Engineer: How does a nanobody grip a surface where greasy methionines, leucines and isoleucines lie among charged lysines and aspartates? Ours belongs to a marine metagenome protein with a translation initiation factor 3 C-terminal domain.

Target: MEVGPGMKPPVCKIVDYGKLKYEEKKKQQQSKKKQHVVKLKEIRLRPRIDEHDLMTKLNRGRKFLEDGAKLKITLMFRGRELSRIDLGKLVMDRVLEELADVAEVEKDIPLEGRRMSIILNAK

Starting nanobody: QVQLVESGGGLVQAGGSLRLSCAASGNIYSIWWMGWYRQTPGSQRELVATIAGIDPDYAGNTNYVDSVKGRFTISGDNAKNTVYLQMSSLKPEDTAVYYCNLYGRTIGSSRLEDYWGQGTQVTVSS

Predicted complex (target, then binder):
């Protein structure tokens, strides 16, 4: 079934166009300021992540930080991994070491359920 | 600075019990783990037990070295930043300096770090 062109109805109104355009622009600028929230990007890791996968994710995280986003690193424990939270320490230490030149810690969320998280700001 | 103050060590006969305490204080922002390590002269410091998950809605996640399972119990008091190690059925091979450990972050720090107490001597005589 083919839809013909020109489906938009015309809009013709008697208004002060200059005032209306100014108010729309001002409203749009205010919305952008209110929406200028630093984006929060998340990278999720497992305690037993191998070196290649870890560096792939950290390189992506580095790019997020370089683009001005906040970076949330979440370490997820599944199943019996909770008995080995010491492995999670090693991963988190490595994350902080690898991103130290581009990031600083804003907040950390110690173990809640099966997750540990840290939020990083770009330097 | 983070201070870890251990107490409860001492001399006990084999088969006896001791309870170690470690209170953490200072400019602590977060605690990811607390735990106990032990060391004899000439040996590396050995993990004994750790506890995490200090949210009241979760049982603490504990981990023990095999040689103490069933004899030692780690517990915590989240409100006081304090951990305990209840040691039962003590053996001469449990003789060591026991160190409290905290893994976490201080206010203003950019790193998670280990903090250590000065240690408390536990001596188990036969």
């Amino acid at each position: 079934m083919e839809v013909g062109p020109g489906m938009k109805p015309p809009v013709c109104k008697i208004v002060d166009y200059g005032k209306l355009k100014y108010e729309e622009k001002k409203k749009q600028q205010q919305s952008k300021k209110k929406q200028h929230v630093v984006k929060l990007k998340e990278i999720r890791l497992r305690p037993r992540i191998d070196e290649h996968d870890l560096m792939t994710k950290l390189n992506r995280g580095r790019k997020f930080l370089e683009d001005g986003a906040k970076l949330k690193i979440t370490l997820m424990f599944r199943g019996r991994e909770l008995s080995r939270i010491d492995l999670g320490k090693l991963v988190m230490d490595r994350v902080l070491e690898e991103l130290a030149d581009v990031a600083e810690v804003e907040k950390d969320i110690p173990l809640e359920g099966r997750r540990m998280s840290i939020i990083l700001n770009a330097k | 600075q983070v201070q870890l103050v251990e107490s409860g060590g001492g001399l006990v006969q084999a088969g006896g019990s001791l309870r170690l305490s470690c209170a953490a204080s200072g400019n602590i922002y977060s605690i990811w783990w607390m735990g106990w390590y032990r060391q004899t002269p000439g040996s590396q410091r050995e993990l004994v037990a750790t506890i995490a998950g200090i949210d009241p809605d979760y049982a603490g996640n504990t981990n023990y070295v095999d040689s103490v399972k069933g004899r030692f119990t780690i517990s915590g008091d989240n409100a006081k930043n304090t951990v305990y190690l209840q040691m039962s059925s003590l053996k001469p091979e449990d003789t060591a300096v026991y160190y409290c450990n905290l893994y976490g972050r201080t206010i203003g720090s950019s790193r998670l770090e280990d903090y250590w107490g000065q240690g408390t001597q536990v001596t188990v005589s036969s």

Analyst: It has to cover the nonpolar side chains while giving the charges partners. Every structure and outcome here is computed, not measured. Numbering runs sequentially along each chain, without an antibody scheme.

Engineer: What does W32L do in the binder's CDR1?

Analyst: It brings a large predicted gain. Tryptophan touches target M92, D108, P110 and M116 and hydrogen-bonds to D108. Leucine keeps contact with D108 and M116 and, in a shifted pose, forms a backbone-to-backbone hydrogen bond with target L111. The smaller side chain may let the main chains meet. This becomes the parent sequence.

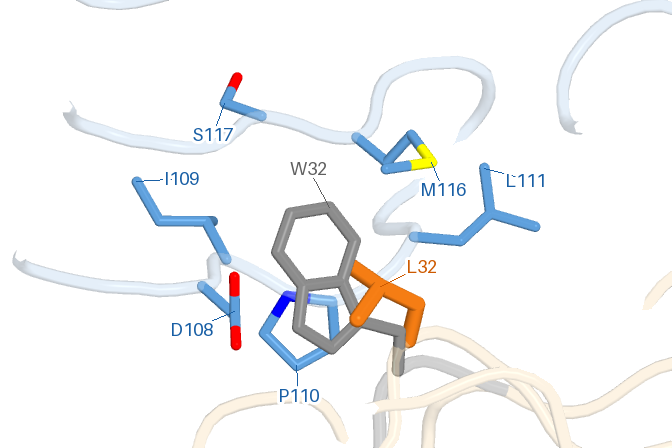
W32L near target D108, L111 and M116, with the old binder overlaid on the new pose, the old side chain gray, the new orange and target residues blue. Throughout, dashed lines are the polar contacts of just the one model drawn; the text goes by what most predictions agree on, which may be fewer bonds.

Engineer: And L112F in CDR3?

Analyst: Computed binding goes down sharply. Leucine rests against L96 on a target helix, whereas the mutant cannot be placed reliably, leaving the cause unclear.

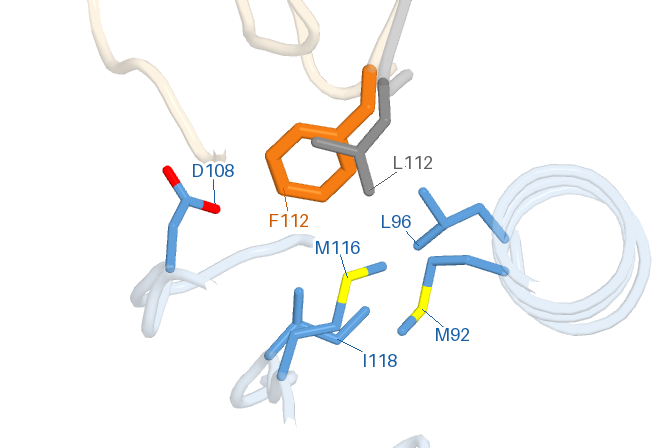
L112F beside target M92, L96 and I118.

Engineer: What about W33L in CDR1?

Analyst: Predicted binding is stronger. Leucine keeps tryptophan's contacts with target I85 and L111 but gives up M116, while the binder's framework L47 reaches target S83. Less bulk may help the binder settle on this nonpolar patch. The parent sequence now carries both leucines.

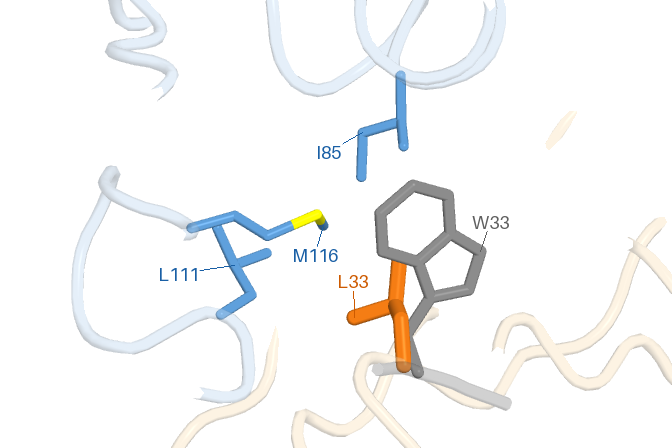
W33L with target I85, L111 and M116.

Engineer: How does L112F fare on that background?

Analyst: It gives a large predicted loss. The ring reaches target M92, D108 and I118 as well as L96, but the pose moves. Binder Y103 leaves target M116, and binder R105 nears the like-charged target K26. The extra bulk seems to disturb the surrounding fit.

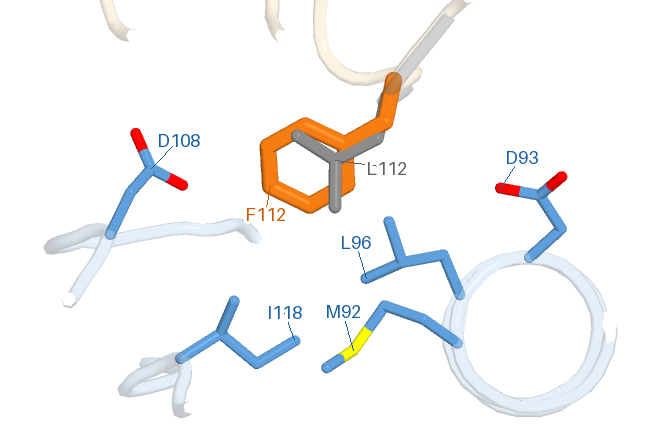
L112F among target M92, L96, D108 and I118.

Engineer: Does Y58I in CDR2 matter?

Analyst: Computed binding is about the same. Tyrosine lies against target P110, while isoleucine finds no lasting partner, so that contact appears dispensable. The parent sequence keeps Y58.

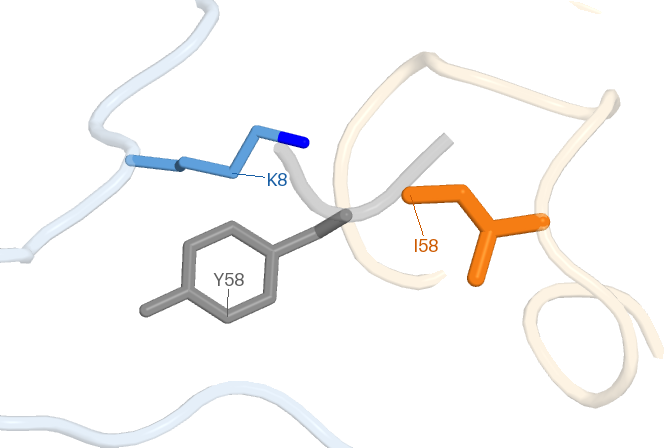
Y58I near target K8, with the old binder overlaid on the new pose.

Engineer: What if L33F comes with D57Y in CDR2?

Analyst: The pair is predicted to strengthen binding. Phenylalanine holds target I85 and L111 and adds K89 and M116. Y57 only grazes target E112, where aspartate had no stable contact. In the framework, binder Y37 gains a hydrogen bond to target K89, and binder L47 moves onto target L82 and I85. The contacts point toward F33, though neither substitution is isolated. Both enter the parent sequence.

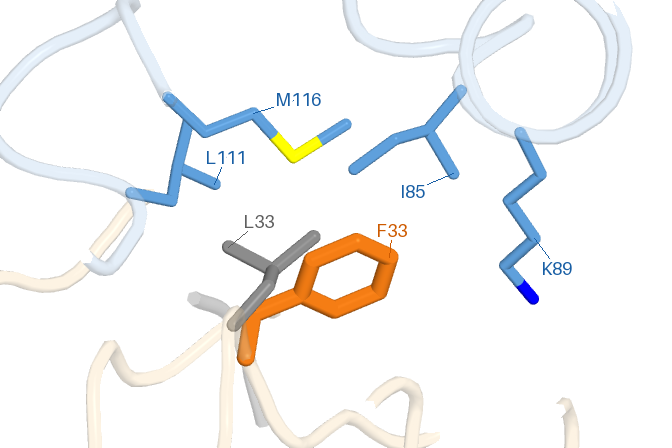
L33F against target I85, K89, L111 and M116.

Engineer: And F33W, restoring the original residue?

Analyst: Predicted binding is much weaker. Tryptophan touches the same target residues, but the pose shifts, and binder Y37 and L47 lose the contacts just described. The larger ring plausibly keeps the framework from seating, so F33 stays.

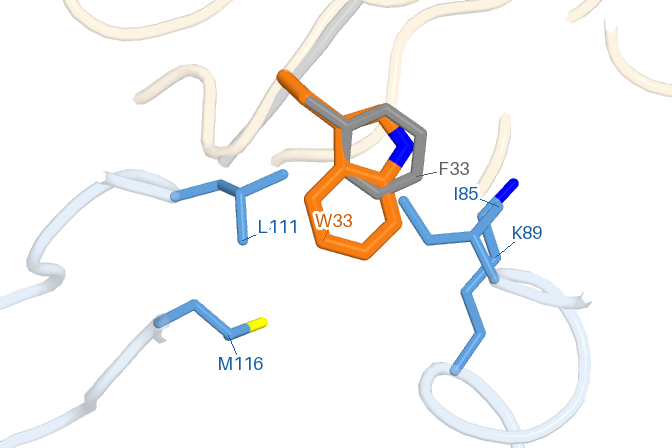
F33W with target I85, K89, L111 and M116, the old binder overlaid on the new pose.

Engineer: What happens with Y103N in CDR3?

Analyst: Computed binding falls steeply. Tyrosine lies against target K89 and M116 and hydrogen-bonds to D93 and the K89 backbone. The mutant has no dependable pose, but asparagine probably lacks the reach and surface for those jobs.

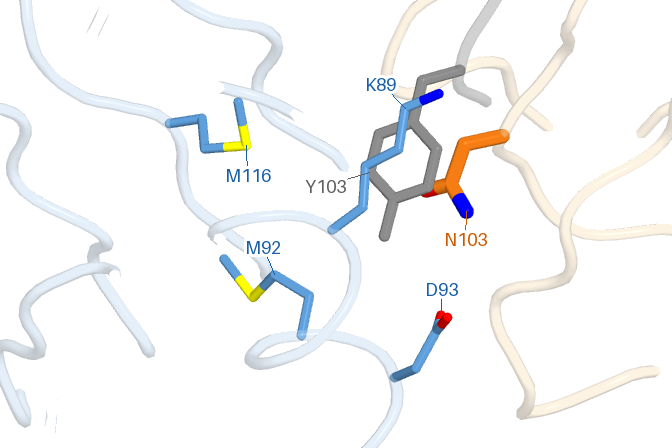
Y103N near target K89, D93 and M116.

Engineer: How about R105H in the same loop?

Analyst: It is predicted to diminish binding greatly. Arginine touches target V105 and forms a salt bridge with target D108. Histidine, shorter and mostly neutral, is unlikely to replace that pairing, and the mutant's placement is uncertain.

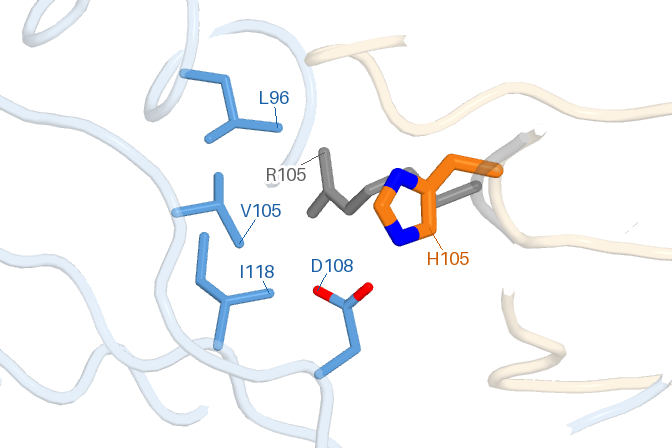
R105H near target V105 and D108, with the mutant overlaid on the earlier pose.

Engineer: And Y57I in CDR2?

Analyst: Predicted binding holds level. The faint contact with target E112 disappears, suggesting that the ring contributes little. The parent sequence retains Y57.

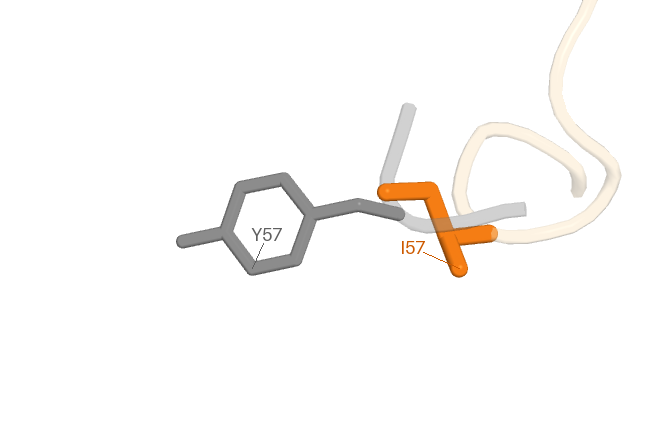
Y57I, with the old binder overlaid on the new pose and no target residue close enough to draw.

Engineer: What does Y103E do?

Analyst: The predicted loss is large, and no trustworthy pose emerges. Glutamate could in principle pair with target K89, but it removes the ring that covers M116 and may bring a negative charge near target D93.

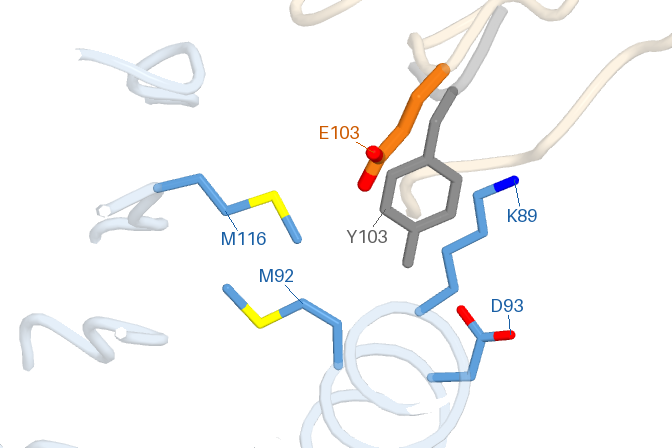
Y103E near target K89, D93 and M116, with the mutant overlaid on the earlier pose.

Engineer: What about the reversion L32W?

Analyst: Computed binding drops substantially. Tryptophan touches target M92, P110, M116 and S117 but loses leucine's D108 contact and backbone bond to L111. The pose shifts, and binder F33 leaves target L111 too. This supports the idea that bulk here holds the main chains apart, so L32 stays.

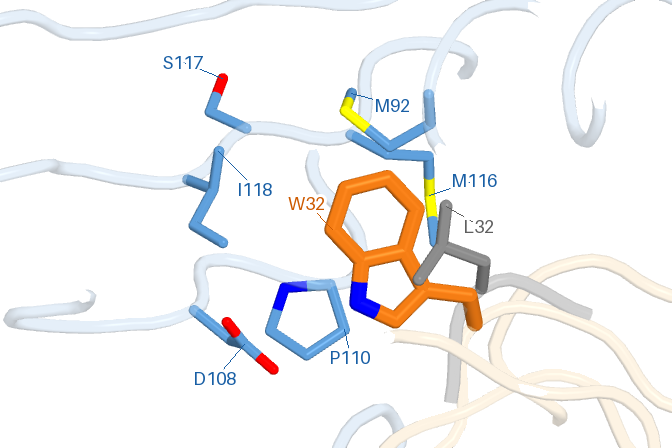
L32W among target M92, P110, M116 and S117, with the old binder overlaid on the new pose.

Engineer: And Y57F?

Analyst: There is essentially no predicted change, although the pose moves. Without the hydroxyl, the light touch on target E112 is gone, apparently at no cost. The parent sequence stands.

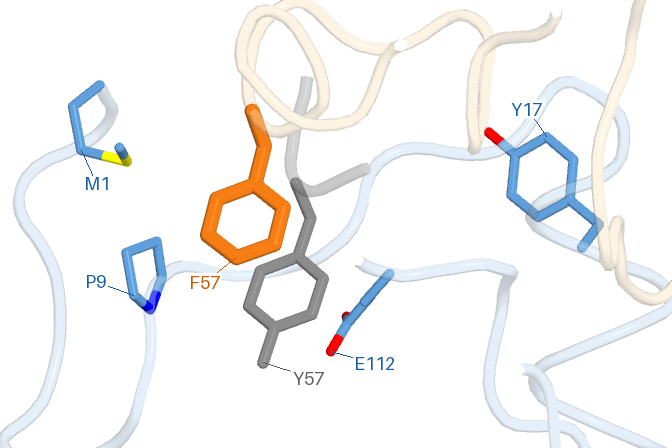
Y57F with target P9, Y17 and E112.

Engineer: What comes of D114W in CDR3?

Analyst: It is predicted to weaken binding severely. Aspartate forms a salt bridge with target K89. Tryptophan instead meets target P5 in a shifted pose, and the binder's framework loses contacts with target L82, I85 and E112. A nonpolar contact seems a poor trade for that charge pair.

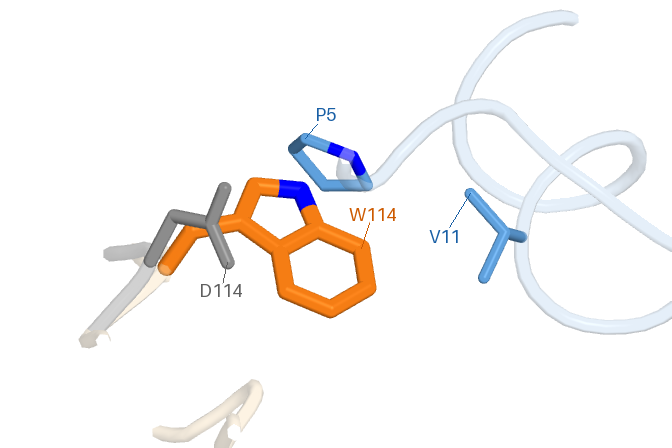
D114W near target P5 and V11, with the old binder overlaid on the new pose.

Engineer: Suppose I31L in CDR1 accompanies L112F?

Analyst: Together they give a large predicted loss. L31 sits against target V15, which isoleucine only brushed. F112 adds target D108 and I118 to leucine's M92 and L96, while binder L32 loses D108. The earlier L112F mutants make that ring the likely cause, and the separate effect of I31L is unknown.

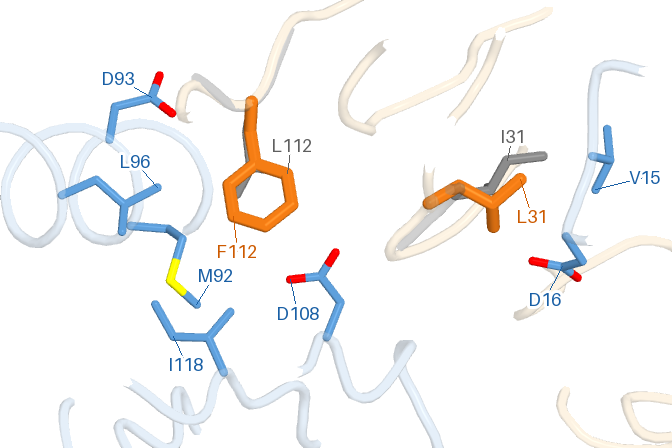
I31L and L112F with target V15, M92, L96, D108 and I118.

Engineer: And G26F in CDR1?

Analyst: Computed binding goes down a long way. Neither residue holds a stable target contact, and binder L47's loss of target L82 hardly explains the result. Glycine may permit a backbone shape that the loop needs.

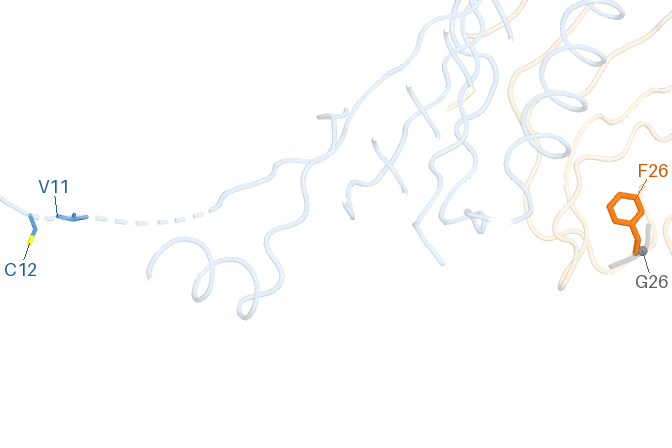
G26F near target V11 and C12.

Engineer: What about Y57E with Y103Q?

Analyst: Predicted binding is far weaker, with no reliable pose. Both Y57, which skims target E112, and Y103, which engages target K89, D93 and M116, are gone. Earlier mutants implicate the loss of Y103, but a glutamate near target E112 could also contribute.

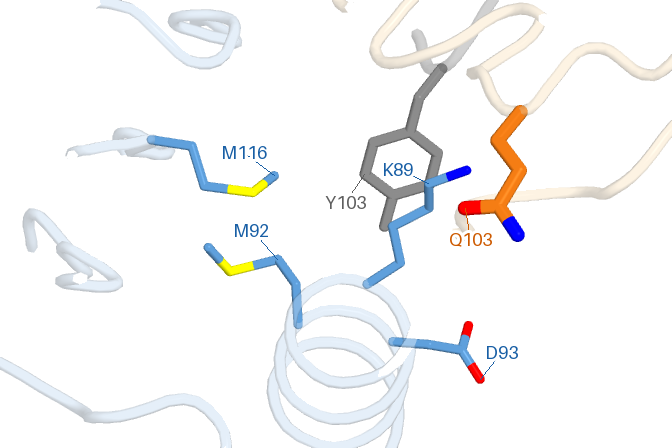
Y103Q near target K89, D93 and M116.

Engineer: Which design comes out best?

Analyst: The parent sequence carrying W32L, W33F and D57Y. Its predicted binding is much stronger than the starting nanobody's, and its interface is modelled with confidence.

Final nanobody: QVQLVESGGGLVQAGGSLRLSCAASGNIYSILFMGWYRQTPGSQRELVATIAGIDPYYAGNTNYVDSVKGRFTISGDNAKNTVYLQMSSLKPEDTAVYYCNLYGRTIGSSRLEDYWGQGTQVTVSS

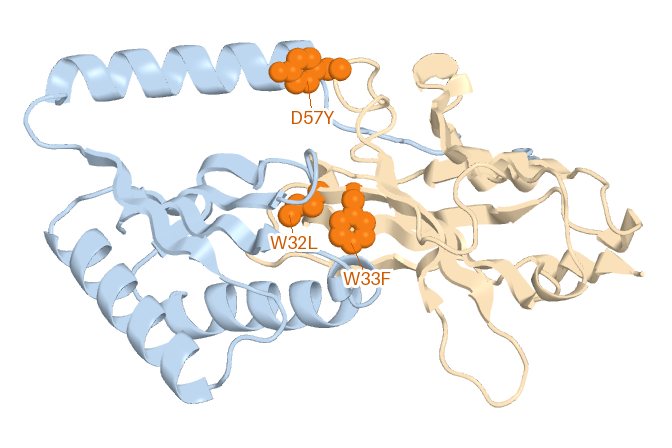
The whole final complex, with the target pale blue, the binder pale orange and side chains that differ from the start as orange spheres.

Engineer: So what does this target want from a binder?

Analyst: The predictions favor nonpolar side chains of the right size, flanked by polar partners. In the binder's CDR1, that means leucine at 32, with its backbone bonded to target L111, and phenylalanine at 33, over target I85, K89, L111 and M116. In CDR3, they favor tyrosine at 103 for target K89, D93 and M116, arginine at 105 for target D108, leucine at 112 for target M92 and L96, and aspartate at 114 for target K89. Framework Y37 and L47 add modelled contacts with target K89, L82 and I85, while binder positions 57 and 58 tolerate the single substitutions tried.

They disfavor tryptophan at binder positions 32 and 33, phenylalanine at 26 and 112, smaller polar residues at 103, and giving up either salt bridge. A larger ring can touch more of this target and still weaken predicted binding.